Designing a minibinder against a Pseudomonadota STAS domain

The most distinctive residue of this site was a target leucine near the end of a helix, which several neighbouring strands of the starting binder reached at once. The target was a STAS domain-containing protein from Pseudomonadota, and the binder had 94 residues. Every structure and outcome here was computed by a model, with no experimental check.

Target sequence: MTQNEGNLRVIRQTNQNIVIMEGMLDHEFARSLVPLAEKLTPPIIFDASRVSLITAAGSRVLLAFYQHFGVKPVLLNASPNILDVLKLTGTINYITLANDQPSLLGSTAK

Starting binder: SELIKRVRKAAEEEIKKYPEYLEVEDVFDNPEYNIIGVGLEVKPGAENLKELRKKVAEILYKKVRKIVEEEGKESKIVIMDQYAIYIFDFPPNN

Predicted structure:
């Protein structure tokens, strides 16, 4: 039984884009997020409520989104362990943290 | 940077000794907190080898500290994986 690293779901809305992440945010999962920079426009909300583990390389994808758009992405519901990694890697300075879950959860877009 | 490249090379040489358990995933620099860091990935099956991972982190710290000192810098050194963070914040005092 293999662990499925990184599941994501994108909810596109008129005024924001929500990326729901699940599992371990590692290098491989972060690579799956990169194409979204070409598909989405700010504001972009990354929901980390289902992210259990994070690696240093995984955390730096959020910095890449900031560098691409010039606008800080929002990171929603990050656990204390995730926050520690973001602080140590310096990524925390390029994101906006929030702990409120968007009211849009549970909706299937289409 | 040349410092990050030296640190990565040294970390990869050490971690090659544990190919079934560990992999170097990232080497990073955080100037705001004066940190040089090595991010490791714990491979499936090694999650419970806490003593091994701690020992490896200590070995990496010593190797990275030597490189950082040779480059004339004083940095906190962080070794981390997805389960643990080891922070070594001693500049030598003696």
């Amino acid at each position: 039984m293999t662990q499925n690293e990184g599941n994501l779901r994108v909810i596109r809305q008129t005024n924001q884009n929500i990326v729901i992440m699940e599992g371990m945010l590692d290098h491989e999962f972060a690579r799956s997020l990169v194409p979204l920079a070409e598909k989405l426009t700010p504001p972009i909300i990354f929901d980390a409520s289902r992210v259990s583990l994070i690696t240093a390389a995984g955390s730096r994808v959020l910095l890449a989104f900031y560098q691409h758009f010039g606008v800080k992405p929002v990171l929603l519901n990050a656990s204390p362990n995730i926050l520690d990694v973001l602080k140590l890697t310096g990524t925390i300075n390029y994101i906006t943290l929030a702990n409120d879950q968007p009211s849009l959860l549970g909706s299937t877009a289409k | 940077s040349e410092l990050i490249k030296r640190v990565r090379k040294a970390a990869e040489e050490e971690i090659k000794k544990y190919p079934e358990y560990l992999e170097v995933e990232d080497v990073f620099d955080n100037p705001e907190y004066n940190i040089i860091g090595v991010g490791l990935e714990v491979k499936p099956g090694a999650e419970n080898l806490k003593e091994l991972r701690k020992k490896v982190a200590e070995i990496l710290y010593k190797k990275v500290r030597k490189i950082v000192e040779e480059e004339g810098k004083e940095s906190k050194i962080v070794i981390m994986d997805q389960y643990a963070i080891y922070i070594f914040d001693f500049p030598p005092n003696n």

That leucine was target L88. The site also took in H27, the stretch from L53 to R60, and N93. Each mutant was built on the running best, initially the starting binder, and compared with it.

The first mutation was Q to P at position 82, in a binder loop, where the glutamine lay against target M24, L53 and T55. It rendered the binder neither more nor less potent in the prediction and was not kept. Proline held on to M24 and T55 but lost L53, so any benefit of a stiffer loop may have been offset.

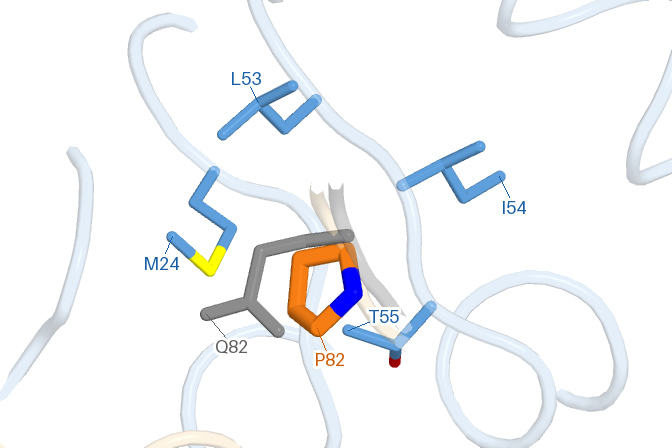
Q to P at position 82 near target M24, L53, I54 and T55, with the old side chain gray, the new one orange and target residues blue. Only one of the repeated predictions is pictured each time, with dashes for its possible hydrogen bonds; the discussion ignores those that don't recur across predictions.

The next mutant combined E to F at position 25 with N to L at position 30, both on the binder's first strand. E25 hydrogen-bonded to target T55 and the backbone of H27, A56 and A57, and N30 to the backbone of K87 and L88. Predicted affinity following the pair turned out far lower. The model could not place the binder reliably. Neither hydrophobic side chain could make those bonds, a likely cause, though their effects could not be separated.

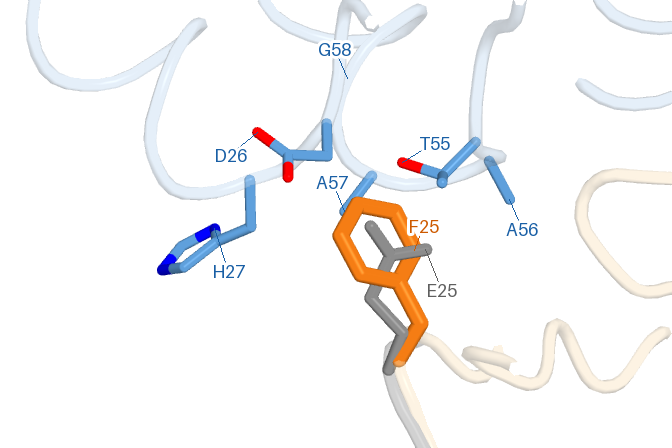
E to F at position 25, overlaid on the earlier pose, near target H27, T55, A56 and A57.

Y to P at position 83 replaced a loop tyrosine that rested on target L53. With the binder carrying it, predicted affinity rose, and this became the running best. Proline only grazed L53, and binder E25 lost its bond to target A56. Lost contacts hardly explained a gain, but proline restricts the backbone and may have steadied the loop.

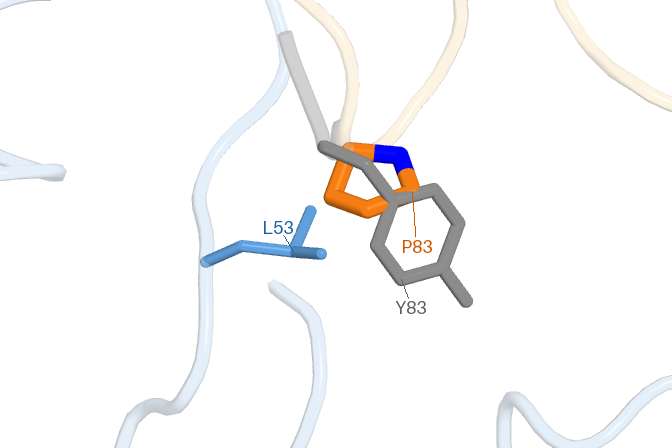
Y to P at position 83 beside target L53.

Then came P to F at position 44 with Q to F at position 82, both in loops. P44 just brushed target T2, and Q82 leaned on L53. As a variant of the running best, this was a far weaker predicted binder. No dependable binding pose emerged. A bulky ring at 82 might have crowded the interface, or losing P44 might have loosened the binder.

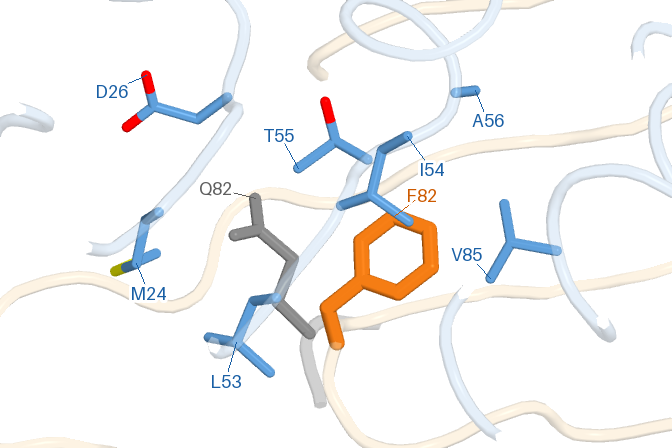
Q to F at position 82 near target M24, L53, I54, T55 and A56.

D to P at position 89 changed a binder loop residue with no lasting target contact. It rendered the binder less potent in the model and was dropped. Proline made no steady contact either, so the interface offered no explanation.

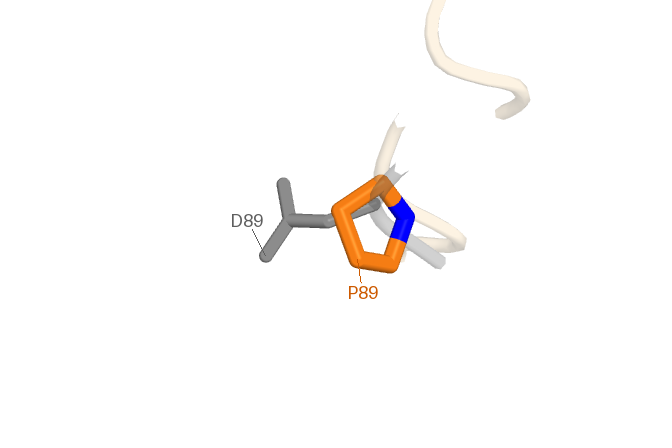
D to P at position 89, with no target residue near enough to draw.

F to A at position 28 came with P to D at position 83. F28, on the first strand, sat against target A56 and T89, while P83 skimmed L53. Computed affinity following these mutations turned out much lower, with no reliable placement of the binder. Alanine probably left a gap where the ring had been, but the loop also lost its proline, and either could have mattered.

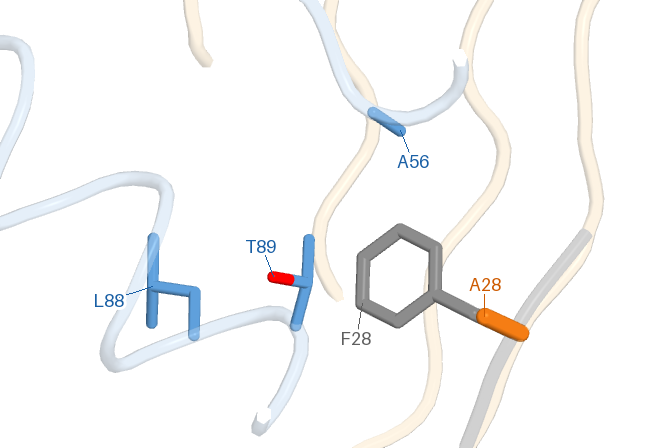
F to A at position 28, overlaid on the earlier pose, near target A56, L88 and T89.

E to Y at position 41 altered a second-strand residue that had no steady contact in the running best. When the binder carried it, predicted affinity fell. Tyrosine reached target H27, but binder D26 came off target A56. The new contact may have come at the expense of the first strand's fit.

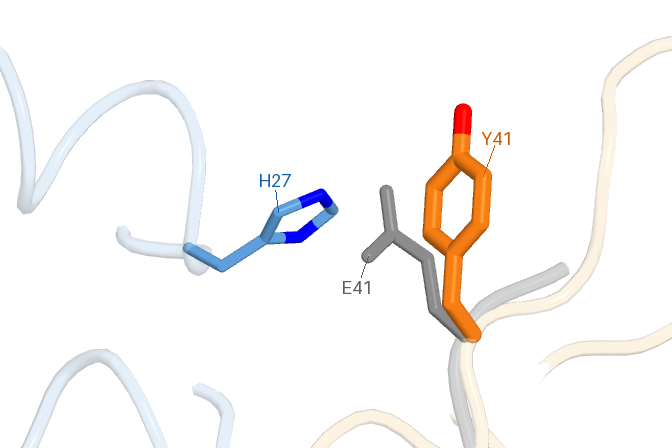
E to Y at position 41 beside target H27.

Y to E at position 33 replaced a loop tyrosine in faint contact with target K87. This variant was a stronger predicted binder and became the running best. Glutamate touched K87 just as lightly, while binder E25 regained its bond to the A56 backbone. A negative charge near the lysine plausibly helped, although no salt bridge appeared.

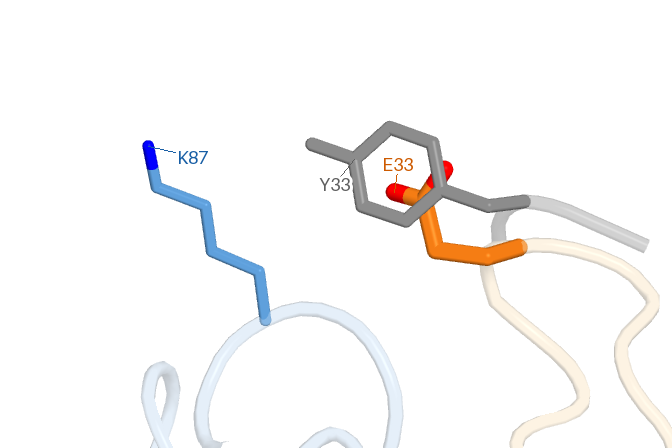
Y to E at position 33 beside target K87.

K to E at position 55 reversed a charge on the binder's second helix, at a residue with no steady target contact. It left predicted potency about the same and was not carried forward. The glutamate also stayed clear of the target, probably too remote to matter, though binder E25's bond to A56 disappeared again.

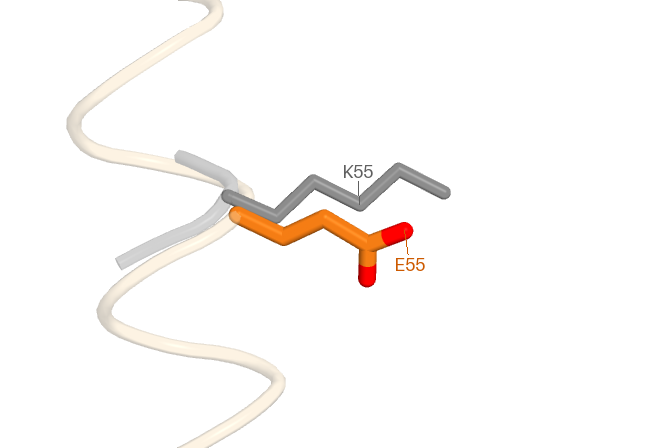
K to E at position 55, with no target residue within drawing range.

F to Y at position 28 added a hydroxyl to the ring lying on target A56 and T89. Modelled affinity following it turned out lower. Tyrosine kept those contacts, reached R60, and hydrogen-bonded to T91 and the T89 backbone. However, the binder shifted, and its N30 traded the backbone of target K87 and L88 for that of T89. Accommodating the hydroxyl seemingly cost more than the new bonds repaid.

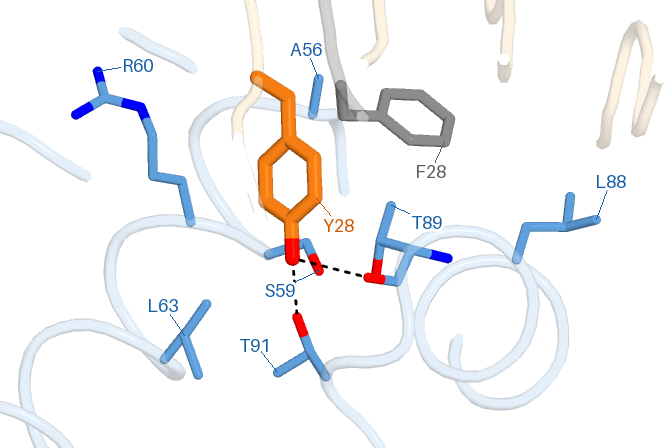
F to Y at position 28 among target A56, R60, L88, T89 and T91.

N to Y at position 30 replaced the asparagine that bonded to the backbone of target K87 and L88 and nestled against L88 and T89. With this mutation aboard, predicted affinity fell steeply. The model found no convincing pose. Tyrosine lacked the amide and was probably too large for the spot.

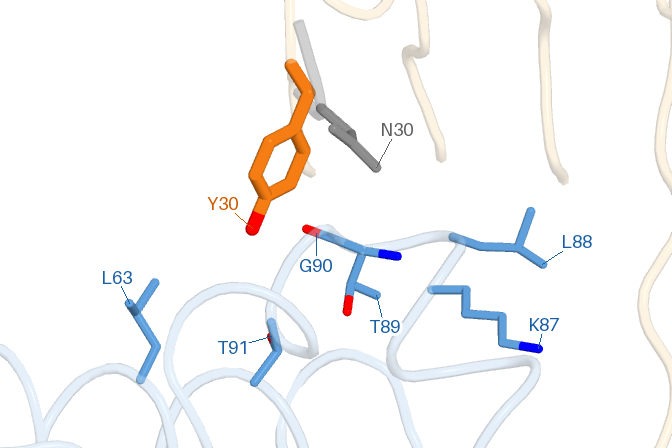
N to Y at position 30, overlaid on the earlier pose, near target K87, L88, T89 and G90.

N to S at position 30 put a small polar side chain in place of the same asparagine. As a variant of the running best, it was a much weaker binder in the prediction. Serine touched only T89, the bonds to K87 and L88 vanished, and binder E25 lost its bond to A56. Taken with tyrosine, this suggested that the position needed asparagine's particular reach and hydrogen bonding.

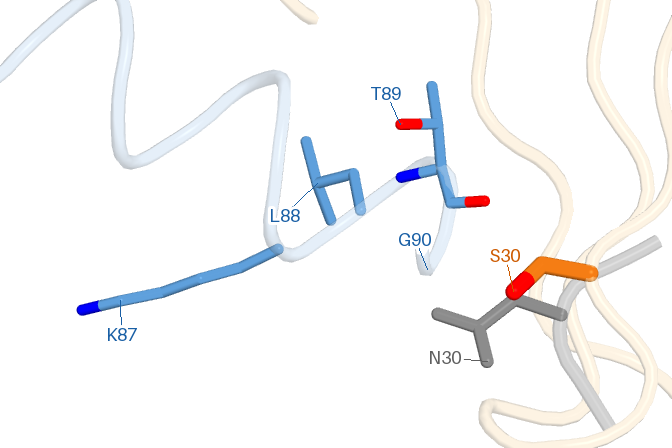
N to S at position 30 near target K87, L88, T89 and G90.

E to L at position 25 was paired with F to I at position 28. E25 bonded to target T55 and the nearby backbone, and F28 covered A56 and T89. The pair rendered the binder far less potent by prediction, and no trustworthy pose was found. Leucine could not accept hydrogen bonds and isoleucine lacked the flat ring, but neither could be singled out.

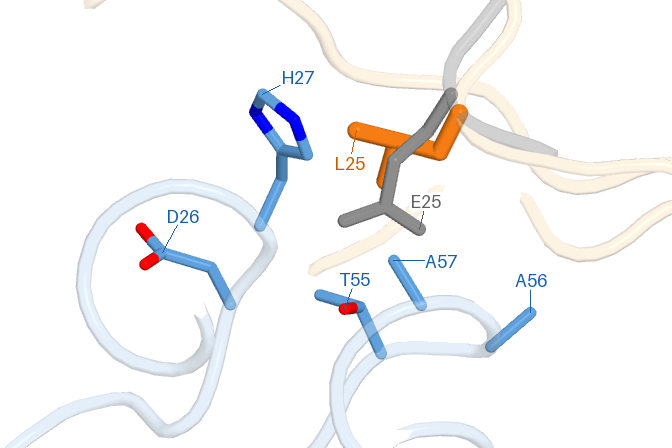
E to L at position 25, overlaid on the earlier pose, near target H27, T55, A56 and A57.

I to V at position 35 trimmed a second-strand side chain that pressed on target L88. Predicted affinity following it turned out lower. Valine scarcely reached L88, and binder I85 lost contact with it too. Removing a methyl group probably loosened the hydrophobic cluster around that leucine.

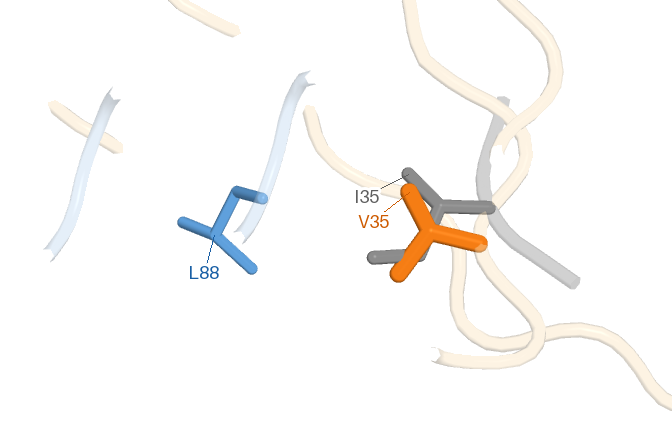
I to V at position 35 beside target L88.

E to D at position 25 came with M to L at position 80. E25 bonded to target T55 and the backbone of H27, A56 and A57, while M80, on the third strand, lay on V85 and L88. With both in the binder, computed affinity rose, making this the running best. Aspartate let go of H27 but kept the other bonds, and leucine lightly touched A56, V85 and L88. Binder I85 left L88, and like charges drew close, binder R8 to target R60 and binder E41 to target D26. The contacts did not explain the gain. Shorter, less flexible side chains may have been easier to hold in place, but neither mutation was tested alone.

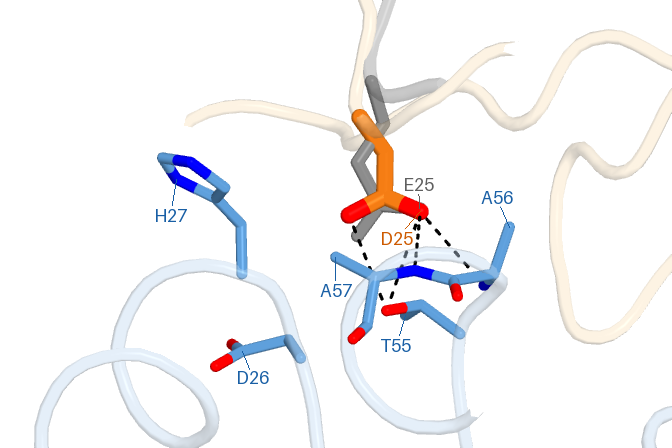
E to D at position 25 near target H27, T55, A56 and A57.

Q to P at position 82 then returned, with the glutamine now touching target L53 and bonding to the I54 backbone. This time the variant was a stronger predicted binder, and it was kept. Proline fitted against L53, I54 and T55. Binder L80 settled onto target A56, the P83 backbone bonded to target N81, and binder I87 reached L88. The intervening mutations, perhaps the neighbouring P83 and L80, seemed to have changed what proline could do here.

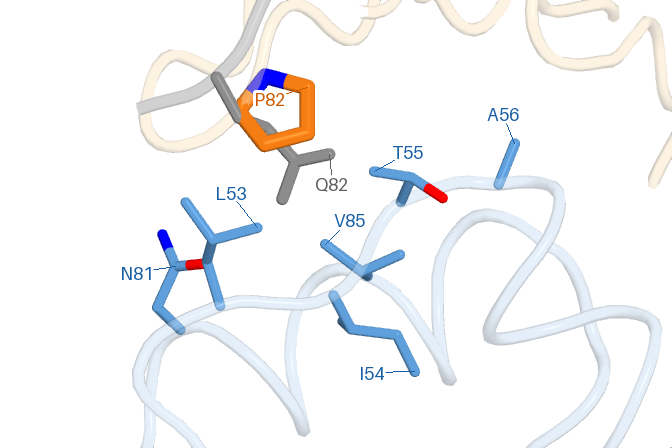
Q to P at position 82 near target L53, I54, T55, A56 and N81.

That mutant was the overall best, with a confidently modelled interface and far better predicted binding than the start. It carried D25, E33, L80, P82 and P83.

Final binder: SELIKRVRKAAEEEIKKYPEYLEVDDVFDNPEENIIGVGLEVKPGAENLKELRKKVAEILYKKVRKIVEEEGKESKIVILDPPAIYIFDFPPNN

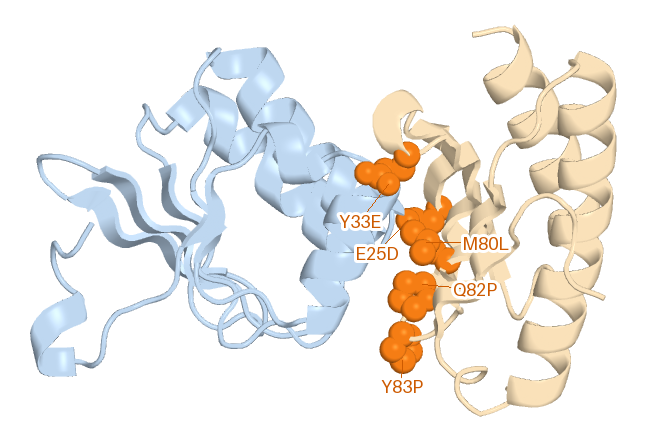
The whole final complex, with the target pale blue, the binder pale orange and side chains that differ from the start as orange spheres.

For this target, the predictions favored polar anchors on either side of a hydrophobic patch. Binder position 30 wanted asparagine, bonding to the backbone of target K87 and L88. Position 25 suited an acidic side chain bonding to T55 and the backbone of A56 and A57, though it was only varied in pairs. Between them, phenylalanine at 28 covered A56 and T89, and isoleucine at 35 enclosed L88 along with binder V78 and I87. Binder D26's salt bridge to target R60 and E32's bond to N93 were present at both start and finish, but untested.

At the edges, the predictions favored glutamate over tyrosine at 33 and proline at 83, with proline at 82 helping only in the later background, which included leucine at 80. They argued against replacing N30, shortening I35, tyrosine at 28 or 41, proline at 89 and, less certainly, hydrophobic residues at 25. Extra contacts were no help when they came with a disturbed fit along the binder's first strand.